Editing a nanobody against a Suppressor of fused-like protein

The target is a Suppressor of fused-like domain-containing protein from Pseudomonadota.

Target sequence: MGAKTWMLAILEADAREVLAARPMLDRDAAARLAAELFPHEAQQALGDADLSSTNPPDEYLHIGCFPGVSIVAAIDFALDRPSELPPHFLQVAGSRTVVLHAMHSVVDWFAFAVWRDGKLERSLSLAPDNGIVENIGPPMAFELPFWNGEHPAVDPEDDDEDEPPYPFPFHPLELGEAALSEFFGYQLEGIFDATLLDPETVPLARYERIK

Starting nanobody, numbered sequentially rather than by an antibody scheme: EVQLLESGGGLVQAGDSLRLSCAASGRSFFLFWMGWFRQAPGKEREFVAAIIWGIGKTYYADSVKGRFTISRDNAKNTVYLQMNSLKPEDTAIYYCAAKNLEYDEEDFDWEVFKYWGQGTQVTVSS

Structure prediction before any mutation:
Amino acid sequence: MGAKTWMLAILEADAREVLAARPMLDRDAAARLAAELFPHEAQQALGDADLSSTNPPDEYLHIGCFPGVSIVAAIDFALDRPSELPPHFLQVAGSRTVVLHAMHSVVDWFAFAVWRDGKLERSLSLAPDNGIVENIGPPMAFELPFWNGEHPAVDPEDDDEDEPPYPFPFHPLELGEAALSEFFGYQLEGIFDATLLDPETVPLARYERIK
Amino acid sequence: EVQLLESGGGLVQAGDSLRLSCAASGRSFFLFWMGWFRQAPGKEREFVAAIIWGIGKTYYADSVKGRFTISRDNAKNTVYLQMNSLKPEDTAIYYCAAKNLEYDEEDFDWEVFKYWGQGTQVTVSS
């Protein structure tokens, strides 16, 4: 079941605060945003998904629109280099803050990026077999304990000398979970934390993509 | 728009080698399965080989294991199928195909692959 995400958030407000308040899903706004982001497709509304499901396969699109917070999950955001996000998505966002979050447990890959006022401020993408694929801008504060080795990928007591050393001072998916907590106030996997939102309580509109 | 374009097919003698190429374009394929399938006359498409682009892990049908090698070149955005020790039963149209790497699925049924090339003919005479 390992953790997977491919989502883009378009923000005018603090998503942690908005999502924790259990806001009502604005379905009309979600449908309009779907059409704006993917103007060469049609979208057929289905039953709802929720915020724990931000890794839809290519046939589907999950969108949540809330006061000042829009979350869009689509395979299109599974980008190994977040700086290569098609400009159309940034044009739709305008001056709003944009956060990309993507991770994939099969390849142990995590990527995220932040644009403010249309300008890329941070992009990180890494996987153990590929190294650091992209690293633009200074690390954000939530990243620093990981880069400082406070979350080692291999427990020092269990280190197996017969294996190559892990290439990062942390596991990419652990940083990926920390990024979900930082930007959105939830996690998909990890040690239970009652201060975090249960993502299953936040509905996302689900669409079939007709290309 | 995702596009896959095969090349390198032809007529060869049994025991010969050929290398097929699949030029991929339209997006990053880091998180994709890339594969080769083949279709002989009167038969369904059958799986030949696959690779997870991002980590380079490969899979082969039993009928080609040890004779065929799938690989990819990131700089050229191209997938290859090196075919050695060719046999007449390898005669087929060879297709390049792609699907998203979504779950831990080693599912190589041709019906789950979304993107396809037009195919290149390989004919092996005895």

All structures and effects on binding described here are computed, not measured.

Design 1. With E102->Y in CDR3, the complex is predicted to be more tightly bound than that of the starting nanobody, the first reference. The glutamate rests on target P57 and hydrogen bonds to the backbone of target D58, but its negative charge lies near target E59. Tyrosine keeps that bond and spreads across target W6, P57, D58 and I75. The gain probably comes from removing a repulsion while covering a largely nonpolar patch with an aromatic ring. This design becomes the reference.

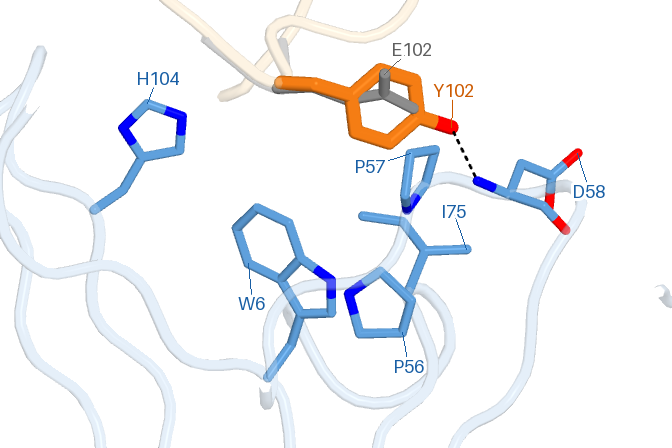
E102->Y beside target W6, P57, D58 and I75, with the old side chain in gray, the new one in orange and target residues in blue. These views use one predicted model apiece and draw its polar contacts as dashes; the discussion ignores those that don't recur across predictions.

Design 2. With S28->D applied in CDR1, modelled binding to the target is reduced. The serine hydrogen bonds to target D80. Aspartate lies against the same residue and bonds to its backbone, but brings two carboxylates close together. In this setting their repulsion appears to outweigh the contact, and the reference keeps S28.

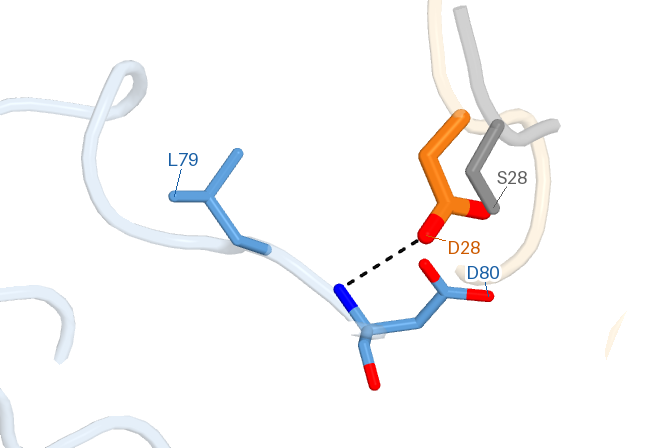
S28->D with target L79 and D80.

Design 3. The predicted affinity of the F30->V + I55->P + L101->I variant is far lower than that of the reference. Before the edits, binder F30 covers target D80, V107, W109, A127 and N130, binder I55 in CDR2 touches target V107, and binder L101 lies on target H104 and V106. The variant cannot be placed reliably on the target, so its contacts are unknown. Valine offers less surface, proline constrains the backbone and isoleucine branches closer to the main chain; any of these could spoil the fit. All three edits are discarded.

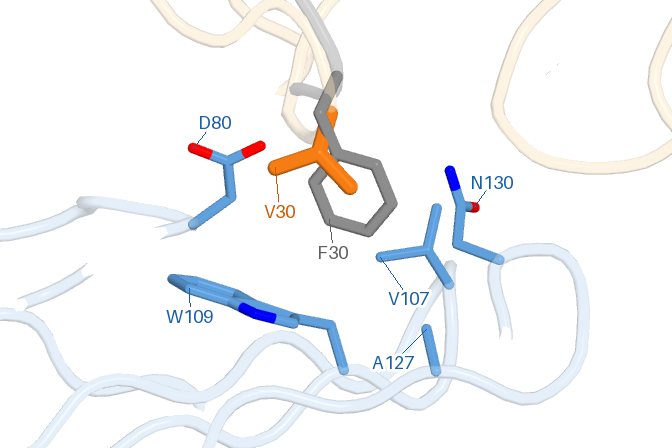
F30->V among target D80, V107, W109, A127 and N130.

Design 4. If the binder undergoes N100->S + L101->K + D104->P in CDR3, its complex is expected to form far less readily. In the reference, binder N100 only grazes target I75, and binder D104 only grazes target M1 and V106. Binder L101 does more, adding a backbone hydrogen bond with target H104 to its nonpolar contacts. No dependable bound structure emerges for the variant. A charge in place of leucine or a proline that distorts the loop could explain the loss, but the effects cannot be separated. The reference stands.

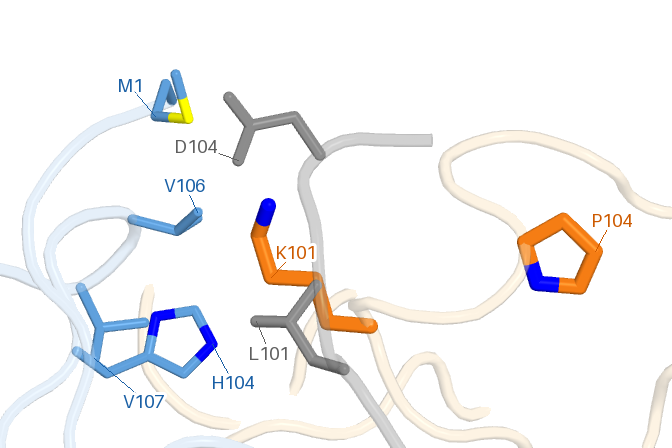
L101->K + D104->P, laid onto the reference pose near target M1, H104, V106 and V107.

Design 5. Introducing Y103->G into CDR3 leaves the computed affinity about unchanged. The tyrosine only brushes target K4, N55 and P57, and glycine makes similarly faint contact with target K4, H104 and V106. Unlike its neighbor Y102, this ring seems to contribute little. The reference retains Y103.

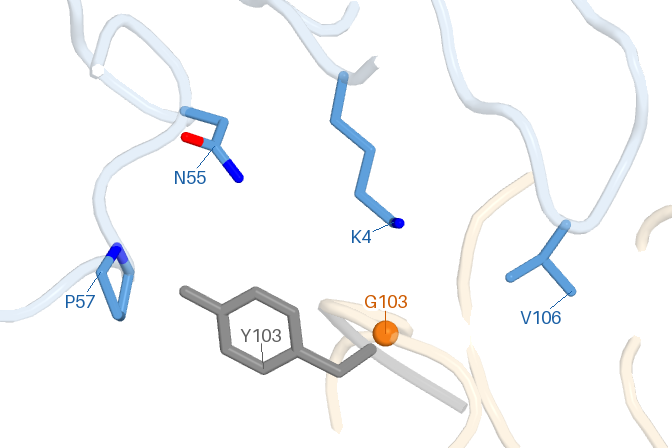
Y103->G near target K4, N55, P57 and V106.

Design 6. In the N100->D + Y102->H variant, the binder's predicted hold on the target is weaker. Position 100 trades a marginal contact with target I75 for one with target P57. Histidine loses the tyrosine's broad packing and its bond to the target D58 backbone, and scarcely reaches target K4. In CDR1, S28 also loses its bond to target D80, and F30 its contact with target V107. The vacated tyrosine site is a plausible cause, though neither edit is tested alone. Neither is kept.

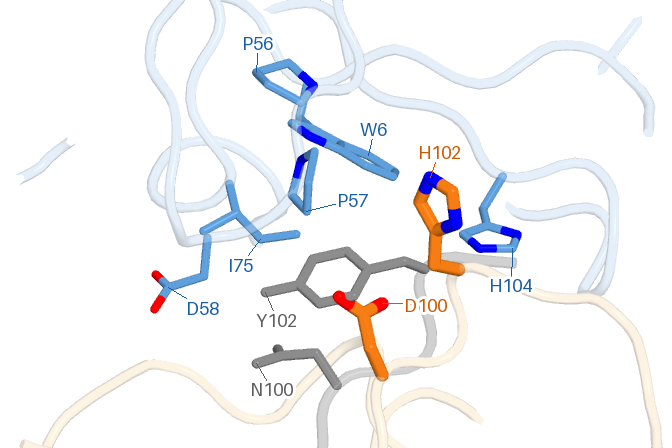
N100->D + Y102->H with target W6, P57, D58 and I75.

Design 7. With L31->F in CDR1, the modelled complex is far more loosely bound. The leucine fits against target H104 and W109, whereas the variant has no trustworthy placement. Both side chains are hydrophobic, so shape is the likely difficulty: a broad, rigid ring may not fit beside these two target rings. L31 stays.

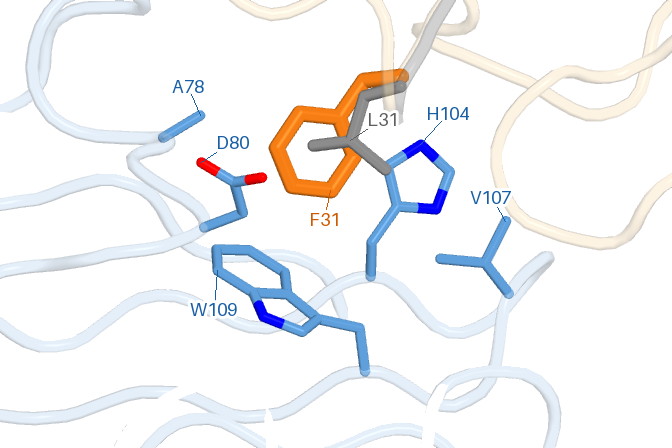
L31->F beside target A78, D80, H104, V107 and W109.

Design 8. With F30->I + I55->N + N100->W applied, binding is predicted to be enhanced. Binder I30 keeps only target D80 and W109 from the phenylalanine's wider footprint. Binder N55 still touches target V107 and adds a hydrogen bond to the backbone of target V106, while W100 packs against target I75, which asparagine hardly reached. Elsewhere, binder L31 gains target W6 and Y103 gains target M1, but Y102 stops packing against target D58 and I75. The new bond and the large indole surface may outweigh the losses, although no single edit can be credited. All three enter the reference.

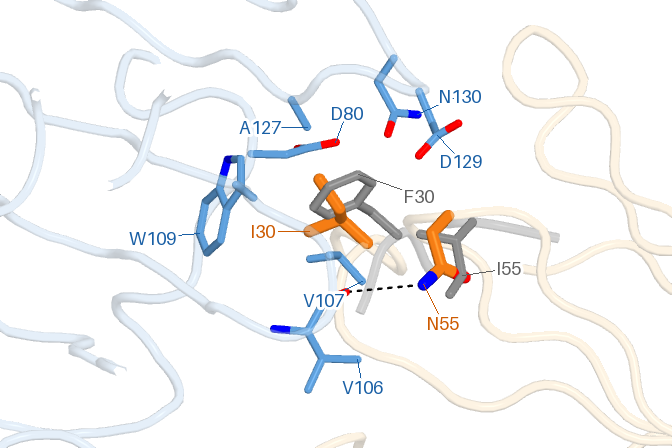
F30->I + I55->N with target D80, V106, V107, W109 and N130.

Design 9. Compared with the reference, the S28->D + K99->D variant has a higher computed affinity. Binder D28 exchanges the serine's hydrogen bond for packing against target D80, and sits near the negative charges of target D80 and E84. Position 99 in CDR3 has no lasting target contact before or after. The backbones of binder F29 and I30 now bond to target D80, and I30 reaches target N130, while Y102 loses target W6 and Y103 loses target M1. The new backbone bonds may offset the repulsion suspected in design 2, but whether K99->D or the intervening edits make the difference is unresolved. Both edits are carried forward.

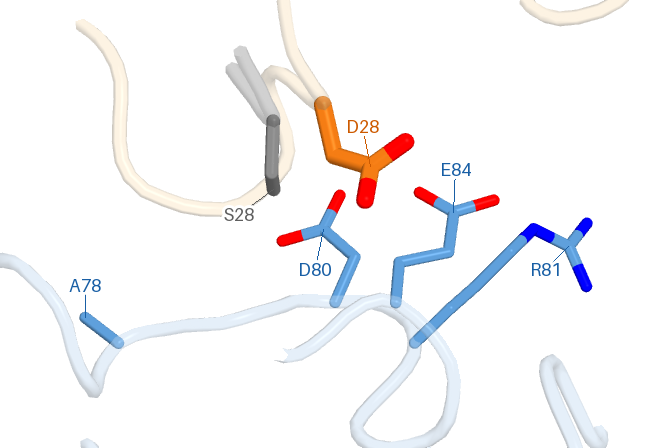
S28->D near target A78, D80, R81 and E84.

Design 10. If the new reference undergoes Y103->G, its complex is expected to form about as readily. Tyrosine skims target K4, P57, H104 and V106, and glycine skims all of these but P57. The agreement with design 5 suggests that the ring is dispensable in both backgrounds. The edit is not adopted.

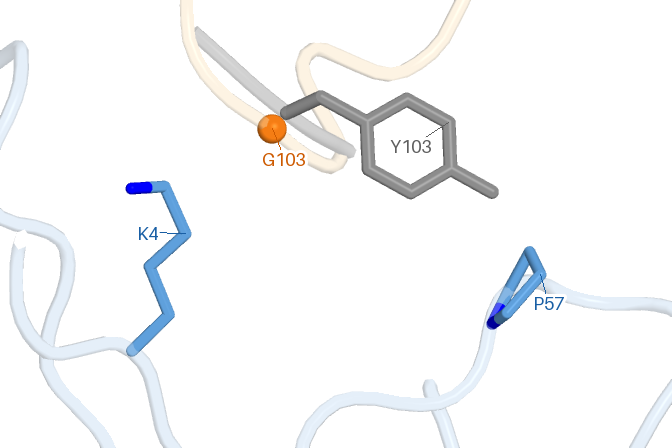
Y103->G beside target K4 and P57.

Design 11. Introducing D28->Y + L31->M + Y103->F leaves the predicted affinity roughly where it was. Y28 removes the like-charge pairing but retains little contact with target D80, and F103 remains peripheral. M31 keeps the leucine's contacts with target W6, H104 and W109 and adds target I75 and A78. Flexible methionine may fit where phenylalanine seemingly does not, though gains and losses could be cancelling here. The reference is unchanged.

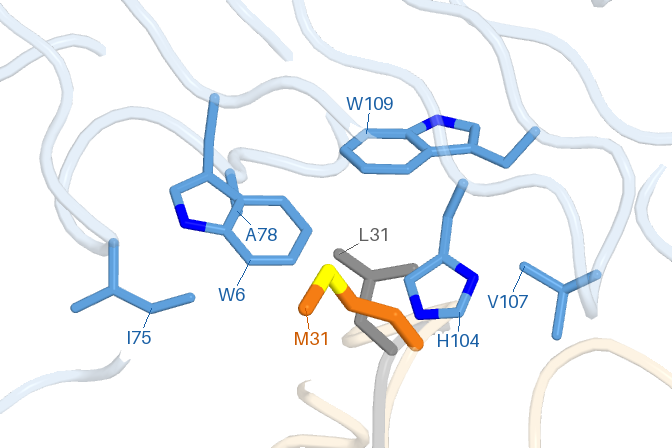
L31->M among target W6, I75, A78, H104 and W109.

Design 12. In the N55->H variant, the binder's modelled hold on the target is weaker. Histidine preserves the CDR2 contact with target V107 but loses the hydrogen bond to the backbone of target V106. This single edit suggests that the bond matters, and that the compact amide has a geometry the imidazole ring does not reproduce. The binder keeps N55.

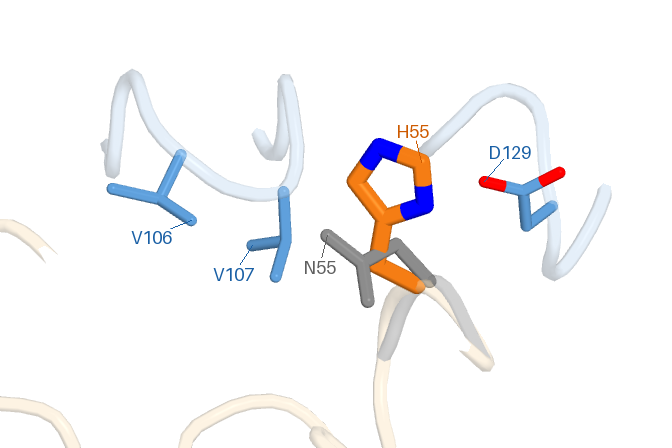
Binder N55->H with target V106, V107 and D129.

Design 13. With L101->S, the complex is predicted to be more loosely bound. Serine keeps the backbone hydrogen bond to target H104 and adds another bond to it, but gives up the leucine's packing against target H104 and V106. Binder D104 also loses target V106, while binder R27 gains contact with target E84. An extra polar bond apparently does not repay the lost nonpolar surface, so L101 stays.

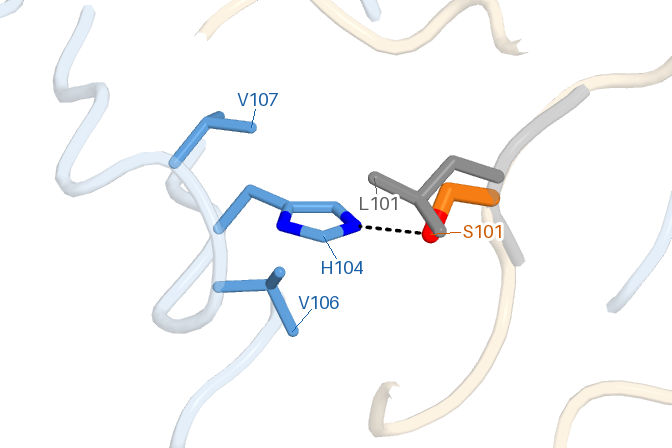
L101->S beside target H104, V106 and V107.

Design 14. With K114->Y applied in CDR3, computed binding is essentially maintained. The lysine forms a salt bridge with target D58 but also lies near the positive charge of target K211. Tyrosine makes no persistent contact. Losing an attraction and a repulsion together may leave little net change, and the reference keeps K114.

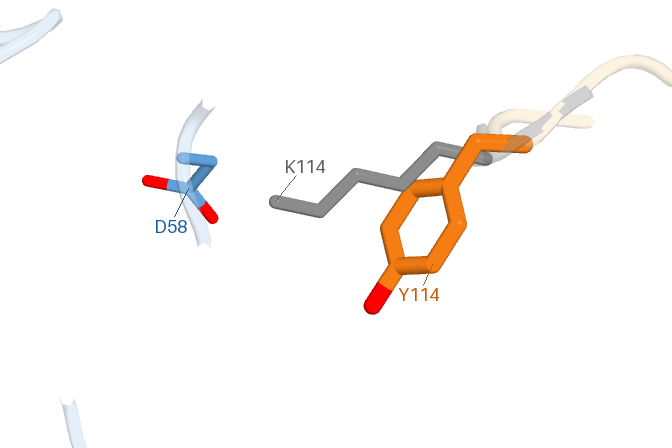
K114->Y with target D58.

Design 15. The predicted affinity of the F32->L variant is higher than that of the reference. Neither side chain at this CDR1 position touches the target consistently, so the contacts do not explain the result. An indirect effect on the loop carrying I30 and L31 is possible. The edit joins the reference.

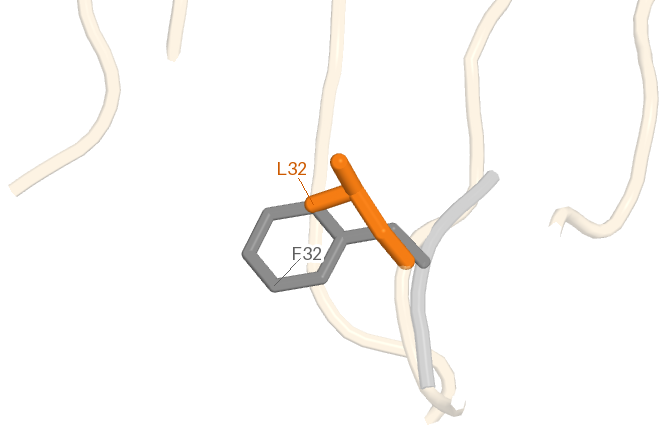
F32->L, with no target residue close enough to be drawn.

Design 16. If the binder undergoes E111->R in CDR3, its complex is expected to form about as readily as before. Neither glutamate nor arginine makes a sustained target contact, which probably explains why reversing the charge matters so little. E111 is retained.

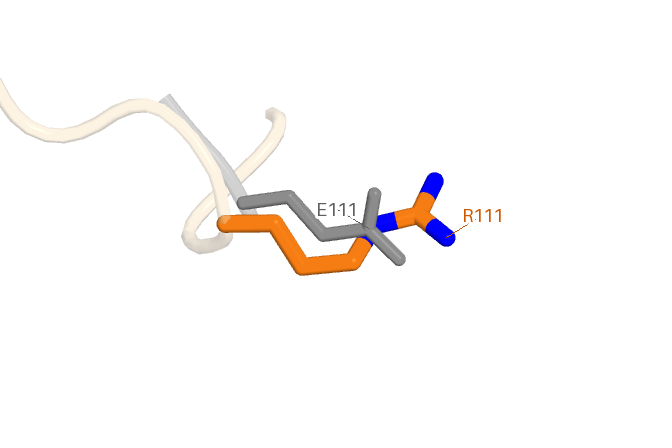
E111->R, with no target residue within drawing range.

The best design overall is design 15, which is predicted to bind far better than the starting nanobody and has a confidently modelled interface. It carries S28->D + F30->I + F32->L + I55->N + K99->D + N100->W + E102->Y.

Final sequence: EVQLLESGGGLVQAGDSLRLSCAASGRDFILLWMGWFRQAPGKEREFVAAIIWGNGKTYYADSVKGRFTISRDNAKNTVYLQMNSLKPEDTAIYYCAADWLYYDEEDFDWEVFKYWGQGTQVTVSS

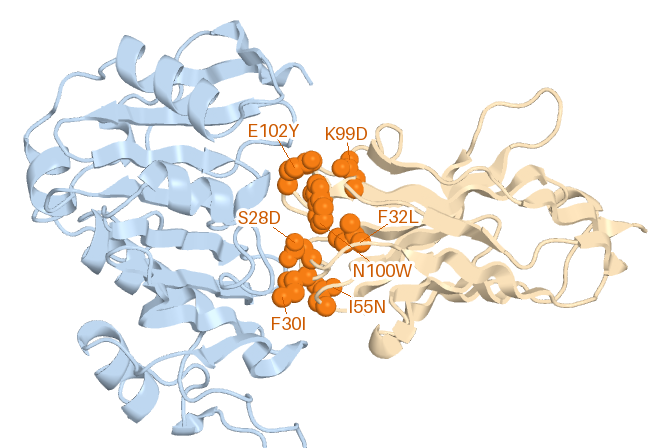
The whole final complex, with the target in pale blue, the binder in pale orange and side chains that differ from the start as orange spheres.

Against this target, the predictions favor well-fitted nonpolar side chains supported by hydrogen bonds involving the backbone. In CDR3, they favor leucine at 101 against target H104 and V106, and tyrosine at 102 over target P57, D58 and I75. Tryptophan at 100 adds contact with target I75, although its benefit is seen only alongside other edits. In CDR2, asparagine at 55 is preferred to histidine, probably because it bonds to the target V106 backbone as well as touching target V107.

In CDR1, the favored arrangement has hydrophobic residues at 30 and 31, here isoleucine and leucine, against target W109, with the backbones of 29 and 30 bonded to target D80. Leucine is preferred to phenylalanine at 32. Salt bridges join binder R27, D104 and K114 to target E84, K4 and D58 respectively, although the last appears dispensable. Binder positions 103 and 111 also tolerate the edits tried.

The predictions argue against phenylalanine at 31, a small polar residue at 101 and an acidic one at 102. Aspartate at 28, beside the target's acidic D80 and E84, depends on context: it is disfavored alone, and is part of a gain only in a design where the neighboring backbone also bonds to target D80.